# Reviewing binder variants against the flavodoxin-like domain-containing protein from Bacteroidaceae

Target, flavodoxin-like domain-containing protein (the sequence may be one domain of it): MKKLYVLVFAALAAFLATSCKEDFDPNYPADNIEYDGSRRILVAYFSQTGNTERLANQIVAATGADVYRIQPSEPYASNPYDDSGRIQNESYDDLRPGVANLPDNVEDYDVILVGSPIWWHNPAMVVCTFLESYDLSGKIIVPFFTYGSTEYLQQSIDKIHEVTPSSVHLRTYSGGSVEEWLRGIHIIQ

Starting binder, a 64-residue minibinder: GEEEAEKRLEELKSDFKSGSVSGDDLMEEVIELYKIVKKNGYSPELMERVKELMSEVNKKYPFF

Computed backbone of the complex, before any changes:
């Protein structure tokens, strides 16, 4: 009887340990935060053709967050194809294009959900300019992206982490229910 | 030339239909073709066909 309990317990422990290893993501070392309903939440996003804005709007609806739309100081062409050379250079040369009307109050938030399309393998670089304009140490920073494929998603996450190196990072959105994602990272209940 | 650009357009349309190229890479290649057609002033009919492909790709793969 004791030997059977030991074998069953050992098998269960091995299964749980394996599941924990498979769930481990070194890019999200603070995935174990607790929900705190007192957190002030900002959704800050850049969107050129509305794809990222649509996702940002779903996140705002789920969180009740304040919202800021990141505006380049030099706007991109209405058809961004006509600025593809500029956009590609901004990404490949790791540039910081200017941002108009930067808010003064970003550092008052506990959580910043930051949104961008993935353009030429990185976030739109105006998003990096926005993030680098503030002291975000200790803030919870969660990127979300719109993209044509997942191929450059991890590289874009890494860029956001690189420009927010003293922030707490949680798992980015990867498709499916926005509410389930936000609940899974303990931003909503 | 223009004949080469038309051949490239048909290749990219085939790639889109088959799903053989990632949506990001596909859009980047269609944009490169757009730039070539625009720079060289190829026919308006070819440019319209390239723009149609870009629109369809962006609907399926929200690159921008």
């Amino acid at each position: 009887m004791k030997k059977l309990y030991v074998l069953v317990f050992a098998a269960l422990a091995a299964f749980l340990a394996t599941s924990c290893k498979e769930d481990f993501d070194p890019n999200y070392p603070a995935d174990n935060i607790e929900y705190d309903g007192s957190r002030r939440i900002l959704v800050a996003y850049f969107s050129q053709t509305g794809n990222t804005e649509r996702l940002a709007n779903q996140i705002v609806a789920a969180t009740g967050a304040d919202v800021y739309r990141i505006q380049p100081s030099e706007p991109y062409a209405s058809n961004p194809y006509d600025d593809s050379g500029r956009i590609q250079n901004e990404s490949y040369d790791d540039l910081r294009p200017g941002v108009a009307n930067l808010p003064d109050n970003v550092e008052d938030y506990d959580v910043i959900l930051v949104g961008s399309p993935i353009w030429w393998h990185n976030p739109a670089m105006v998003v990096c300019t926005f993030l680098e304009s503030y002291d975000l140490s200790g803030k919870i920073i969660v990127p979300f992206f719109t993209y044509g494929s997942t191929e450059y998603l991890q590289q874009s996450i890494d860029k956001i982490h690189e420009v927010t190196p003293s922030s707490v990072h949680l798992r980015t959105y990867s498709g499916g229910s926005v509410e389930e994602w936000l609940r899974g990272i303990h931003i909503i209940q | 030339g223009e004949e080469e650009a038309e051949k490239r357009l048909e290749e990219l349309k085939s790639d889109f239909k088959s799903g053989s190229v990632s949506g990001d890479d596909l859009m980047e290649e269609v944009i490169e073709l757009y730039k070539i057609v625009k720079k060289n002033g190829y026919s308006p009919e070819l440019m319209e066909r390239v723009k149609e492909l870009m629109s369809e790709v962006n609907k399926k793969y929200p690159f921008f």

Every structure and every binding outcome described here is computed, not measured.

## Lys38Tyr

The predicted verdict on Lys38Tyr is reduced binding. Position 38 lies on the binder's second helix, where the lysine forms a salt bridge with the target's Asp82. The tyrosine that replaces it has no reliably predicted placement. A likely reason is charge: tyrosine is neutral and cannot pair with an acid as lysine does. The starting design remains the running best.

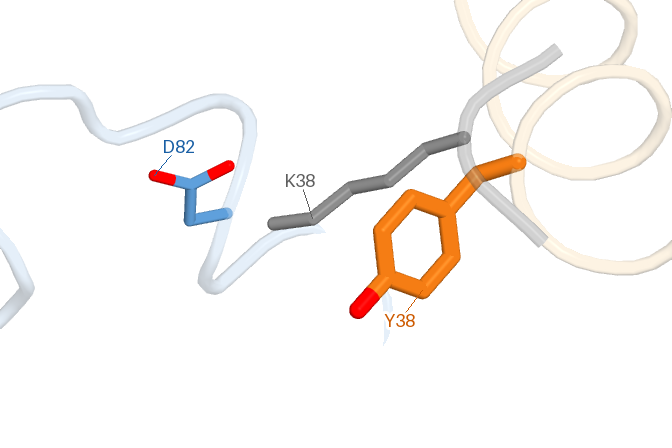
Close-up of Lys38Tyr near target Asp82, with the old side chain in gray, the new one in orange and the target in blue. These views use one predicted model apiece and draw its polar contacts as dashes; the text goes by what most predictions agree on, which may be fewer bonds.

## Phe63Tyr

When Phe63Tyr is introduced, the complex with the target is predicted to be tighter. Residue 63 sits in the loop near the binder's C-terminal end. Phenylalanine packs there against the target's Trp119 and Trp120, while its backbone hydrogen-bonds to Trp119. Tyrosine keeps all of this, and its side chain adds a hydrogen bond to the backbone of Trp120. The gain probably comes from adding a polar group without giving up the aromatic ring. Tyr63 is carried forward into the new running best.

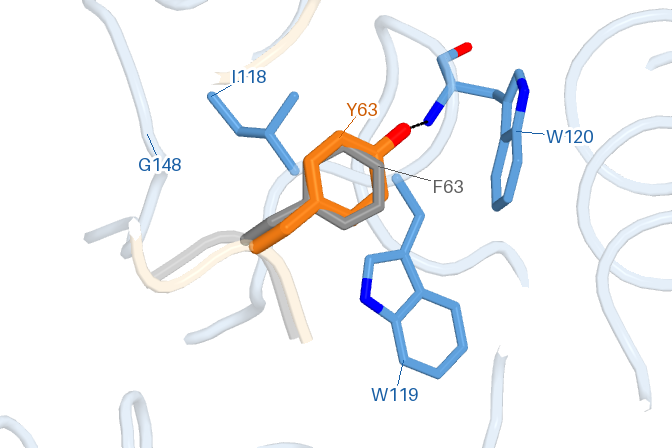
Close-up of Phe63Tyr beside target residues Trp119 and Trp120, with Ile118 and Gly148 nearby.

## Lys35Met

Lys35Met is likely, relative to the running best, to be beneficial for binding the target, according to the prediction. This position is on helix 2, at the margin of the interface. The lysine only grazes the target's Ser84; the methionine makes light contact with both Ser84 and Tyr81. Elsewhere, the backbone of binder Asp24 gains a hydrogen bond to Ser149. A greasy side chain may suit the neighborhood of Tyr81 better than a charged one, though the direct contacts are too slight to explain the result fully. Met35 joins the running best.

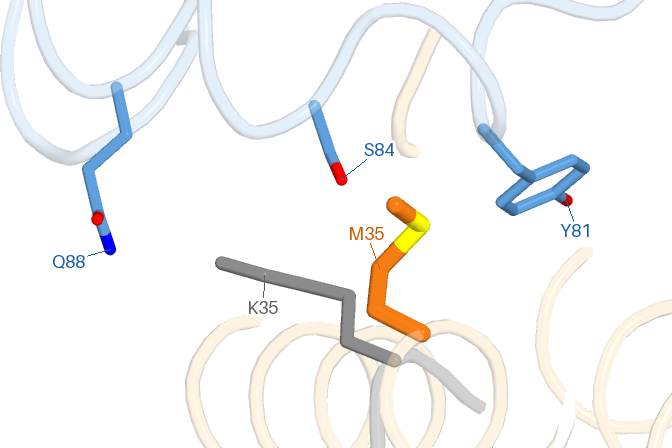
Close-up of Lys35Met near target residues Tyr81, Ser84 and Gln88.

## Tyr34Lys

With Tyr34Lys in place, the binder is predicted to underperform the running best. On helix 2, Tyr34 packs against the target's Tyr81 and hydrogen-bonds to Asp82. Lysine leaves only faint contact with either residue. The surroundings change too: binder Asn58 gains a hydrogen bond to Tyr81 and Phe64 packs on Ile87, but Lys38 loses its salt bridge with Asp82 and the backbone of Tyr63 loses its bond to Trp119. Lysine has no aromatic ring to set against Tyr81, which plausibly accounts for part of the drop. Tyr34 stays in the running best.

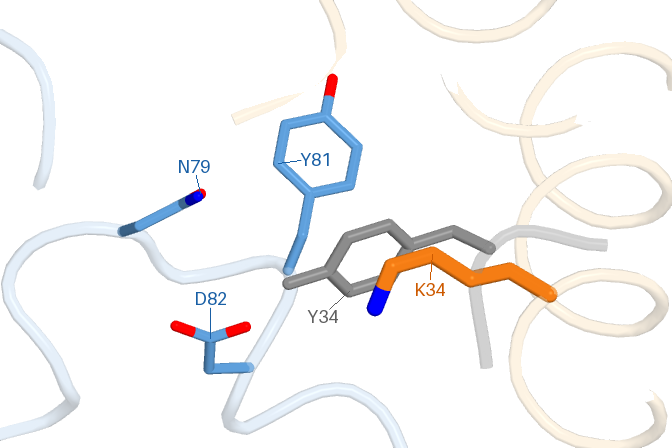
Close-up of Tyr34Lys near target residues Asn79, Tyr81 and Asp82.

## Asp24Glu

The predicted verdict on Asp24Glu is greatly reduced binding. Asp24, on helix 2, packs on the target's Gly148, and its side chain hydrogen-bonds to the backbone of Gly148 and Ser149. Its own backbone also bonds to Ser149. Glutamate still reaches the backbone of Gly148 and packs on Gly148 and Tyr152, but both links to Ser149 disappear. The charge is the same in both residues, so the extra length of glutamate is the likelier problem. The running best keeps Asp24.

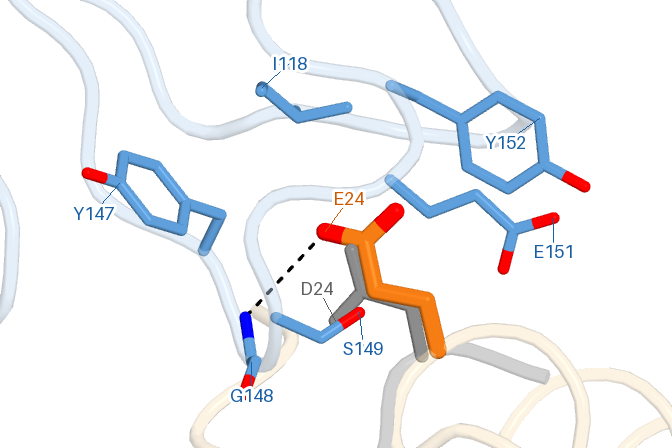
Close-up of Asp24Glu near target residues Gly148, Ser149 and Tyr152, with Ile118, Tyr147 and Glu151 also drawn.

## Phe64Val

When Phe64Val is introduced, the complex with the target is predicted to be much weaker. Phe64 is the binder's last residue. It packs against the target's Pro80, Tyr81, Trp119 and Trp120, and its backbone hydrogen-bonds to Thr49. Valine has no dependable modelled position here. It is smaller and lacks a ring, so it probably cannot fill the space among these large target side chains. Phe64 is retained in the running best.

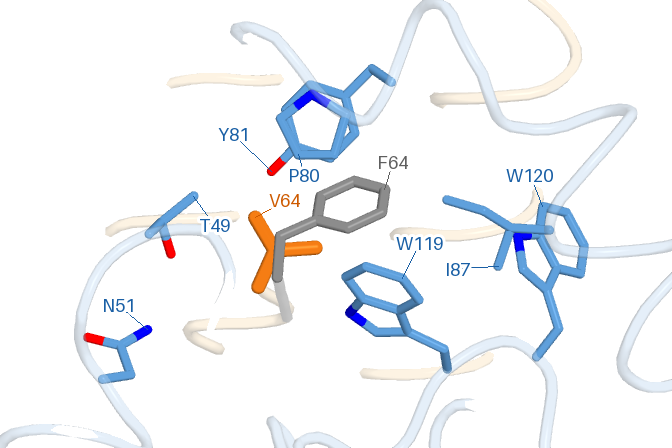
Close-up of Phe64Val among target residues Thr49, Asn51, Pro80, Tyr81, Ile87, Trp119 and Trp120.

## Glu28Leu

Glu28Leu is likely, relative to the running best, to be detrimental to binding the target, the prediction indicates. Glu28 lies on helix 2, where it packs on the target's Trp120 and hydrogen-bonds to His121. Leucine packs on both residues but cannot form that hydrogen bond. Two more contacts vanish nearby: the backbone bond from Asp24 to Ser149, and the one between the backbones of Pro62 and target Gly148. Losing a polar partner for His121 is a reasonable explanation, if an incomplete one. Glu28 remains in the running best.

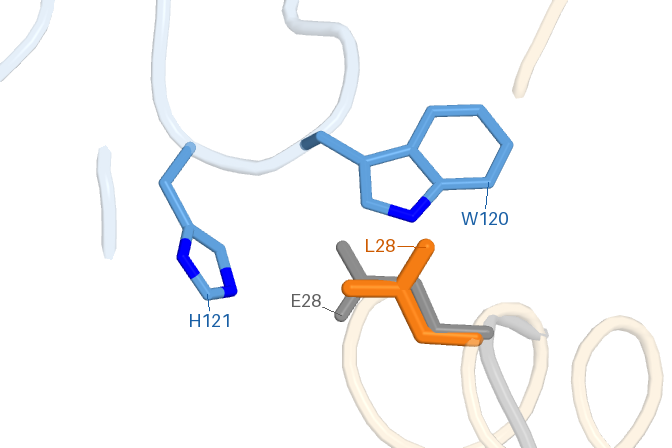
Close-up of Glu28Leu beside target residues Trp120 and His121.

## Glu28Arg

With Glu28Arg in place, the binder is predicted to underperform the running best by a wide margin. The same helix 2 position now carries a positive charge instead of a negative one, and the arginine keeps no stable contact with the target. The whole binder shifts in the model. Met35 packs on Tyr81 and Asn58 picks up bonds to Thr49 and Asn51, but Asp24 loses its packing on Gly148 and its hydrogen bonds to Gly148 and Ser149. Reversing the charge is the probable cause of the disruption. The running best is unchanged.

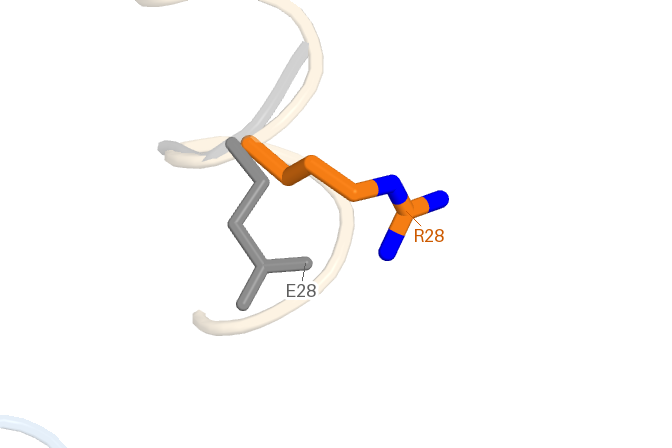
Close-up of Glu28Arg, with the old binder laid onto the new pose; no target residue is close enough to be drawn.

## Tyr61Phe + Tyr63Ser

The predicted verdict on Tyr61Phe + Tyr63Ser is greatly reduced binding. Both residues sit in the C-terminal loop: Tyr61 packs on the target's Gly148, and Tyr63 holds Trp119 and Trp120. Neither new side chain can be placed with confidence. Serine is small and has no ring, so it is poorly equipped to replace tyrosine against two tryptophans. This variant alone cannot show how much of the loss belongs to Tyr61Phe. Both tyrosines stay.

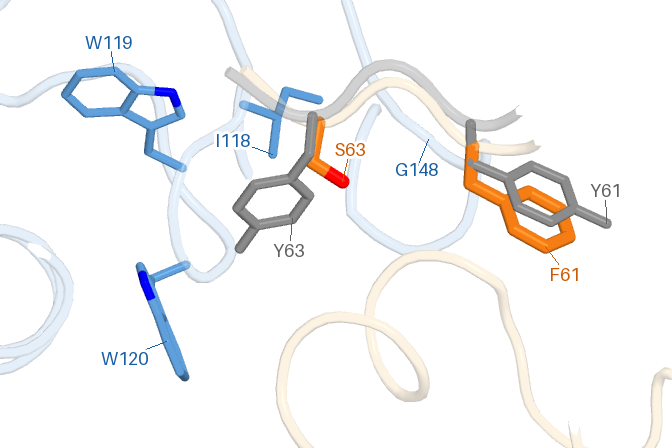
Close-up of Tyr63Ser and Tyr61Phe near target residues Ile118, Trp119, Trp120 and Gly148.

## Gly23Glu + Met54Gln

When Gly23Glu + Met54Gln is introduced, the complex with the target is predicted to be much weaker. Gly23, in the loop before helix 2, lightly touches the target's Ser149. Met54, on helix 3, packs on Tyr81. Neither replacement has a trustworthy modelled placement. Glutamate brings a negative charge close to the target's Glu151, and glutamine puts a polar group where a greasy one packed; either could hurt, and the pair cannot be separated. The running best keeps Gly23 and Met54.

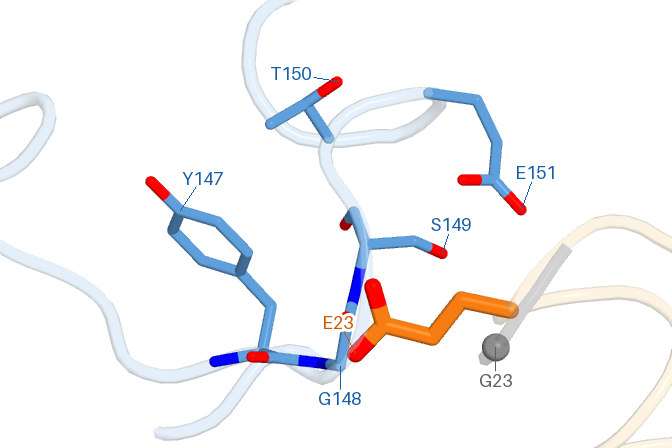
Close-up of Gly23Glu, laid onto the earlier design's pose, near target residues Tyr147, Gly148, Ser149, Thr150 and Glu151.

## Phe64Leu

Phe64Leu is likely, relative to the running best, to be strongly detrimental to binding the target, by the same kind of prediction. At the binder's C-terminal end, leucine preserves the backbone bond to the target's Thr49 and the packing on Pro80, Tyr81 and Trp119. Only the contact with Trp120 goes. That seems a small change for so large a drop, so the contacts do not fully explain it. The missing aromatic ring is the simplest candidate. Phe64 stays in place.

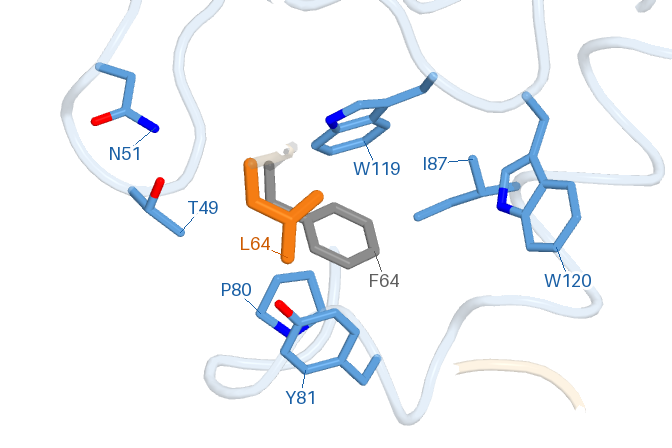
Close-up of Phe64Leu among target residues Thr49, Asn51, Pro80, Tyr81, Ile87, Trp119 and Trp120.

## Gly23Gln + Glu28Asp

With Gly23Gln + Glu28Asp in place, the binder is predicted to underperform the running best by a wide margin. Gly23 grazes the target's Ser149 from the loop, while Glu28 packs on Trp120 and hydrogen-bonds to His121 from helix 2. Neither new side chain settles into a reliable position. Aspartate keeps the negative charge but is shorter, so it may not reach as glutamate does. Glutamine's share of the loss is unresolved. The running best stands.

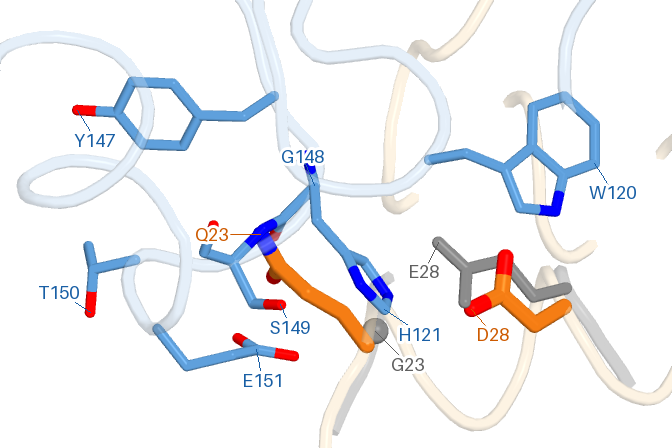
Close-up of Gly23Gln and Glu28Asp, laid onto the earlier design's pose, near target residues Trp120, His121 and Tyr147 to Glu151.

## Lys38His + Phe64Val

The predicted verdict on Lys38His + Phe64Val is greatly reduced binding. Lys38 provides the salt bridge to the target's Asp82, and Phe64 fills the space around Pro80, Tyr81 and the two tryptophans. Both replacements lack a confident placement. Phe64Val alone already gives a large predicted loss, so it is enough to account for this result; what histidine contributes cannot be read from the pair. Lys38 and Phe64 both remain.

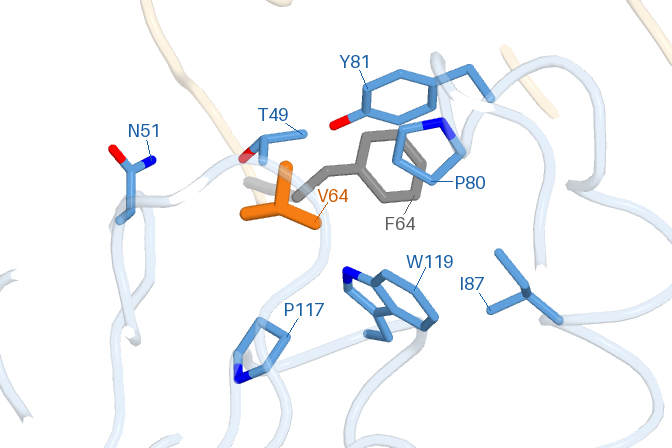
Close-up of Phe64Val from this double variant, near target residues Thr49, Asn51, Pro80, Tyr81, Ile87, Pro117 and Trp119.

## Tyr63Val

When Tyr63Val is introduced, the complex with the target is predicted to be much weaker. Tyr63 packs on the target's Trp119 and Trp120, and it hydrogen-bonds to both through its backbone and side chain respectively. Valine has no well-defined modelled position. It offers neither a ring nor a polar group, which probably explains the loss. This single replacement also shows that disturbing position 63 can be costly without any change at Tyr61. Tyr63 is kept.

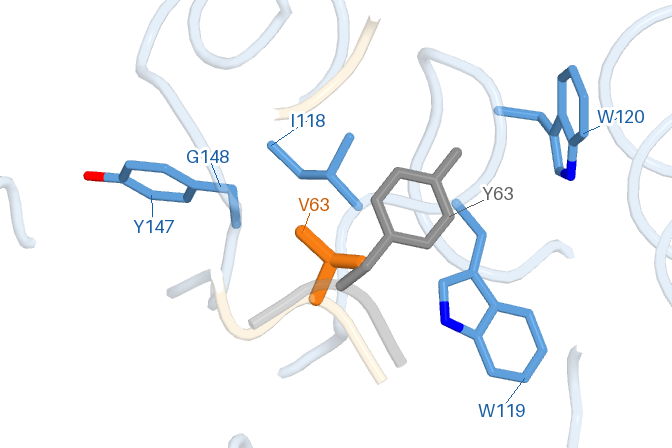
Close-up of Tyr63Val near target residues Ile118, Trp119, Trp120, Tyr147 and Gly148.

## Ile31Leu + Met54Leu

Ile31Leu + Met54Leu is likely, relative to the running best, to be beneficial for binding the target, again as a prediction. Leu31, on helix 2, packs on the target's Tyr81 and Trp120 just as isoleucine did, and Leu54, on helix 3, still packs on Tyr81. Nearby, Glu32 gains a hydrogen bond to Gln88 and Met35 now packs on Ser84, while Phe64 gives up its contact with Trp120. Leucine evidently preserves the greasy character of both positions, but the gain cannot be assigned to either one. Both leucines enter the running best.

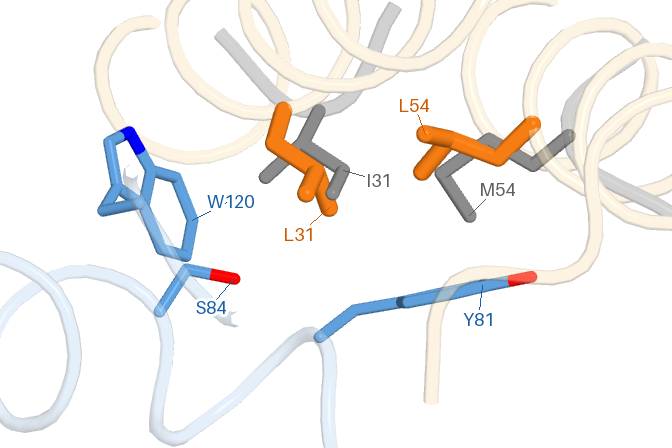
Close-up of Ile31Leu and Met54Leu near target residues Tyr81, Ser84 and Trp120.

## The final design

The last variant is the overall best, and it is predicted to bind far better than the starting design. It carries four replacements: Ile31Leu, Lys35Met, Met54Leu and Phe63Tyr.

Final binder: GEEEAEKRLEELKSDFKSGSVSGDDLMEEVLELYMIVKKNGYSPELMERVKELLSEVNKKYPYF

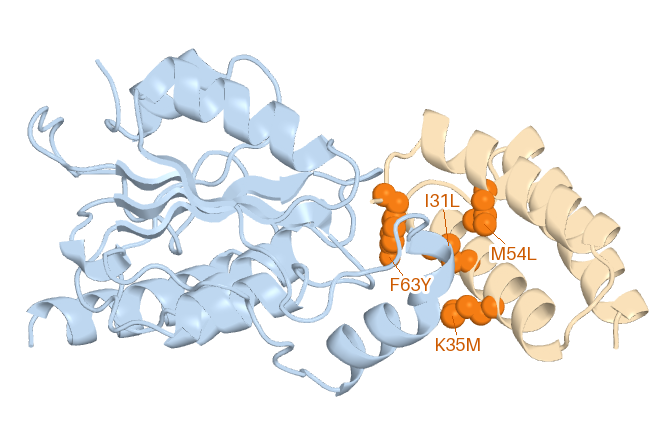
The whole final complex, with the target in pale blue, the binder in pale orange and the side chains that differ from the start as orange spheres.

## What this target wants from a binder

The predictions favor aromatic residues at the binder's C-terminal end. Position 63 does best with tyrosine, which combines a ring against Trp119 with a hydrogen bond to the backbone of Trp120; valine there is costly. Position 64 calls for phenylalanine, since both valine and leucine bring large predicted losses.

Around the target's Tyr81, the predictions favor greasy side chains: leucine at 31 and 54, supported as a pair, and methionine at 35. Tyr34 adds a ring against Tyr81 and a hydrogen bond to Asp82, and lysine is a poor substitute for it.

The polar positions look exacting. Lys38 pairs with Asp82, and tyrosine loses that pairing. Asp24 suits the backbone of Gly148 and Ser149, where even glutamate does badly. Glu28 serves Trp120 and His121 better than leucine or arginine; aspartate fared poorly too, but only alongside a change at Gly23.

The evidence is thinner at Gly23, Tyr61 and for glutamine at 54, all tested only in combination. Leaving the glycine and tyrosine alone, and keeping position 54 greasy, is the cautious choice. Above all, the predictions advise against shrinking the aromatic residues at the C-terminal end or reversing the charge at position 28.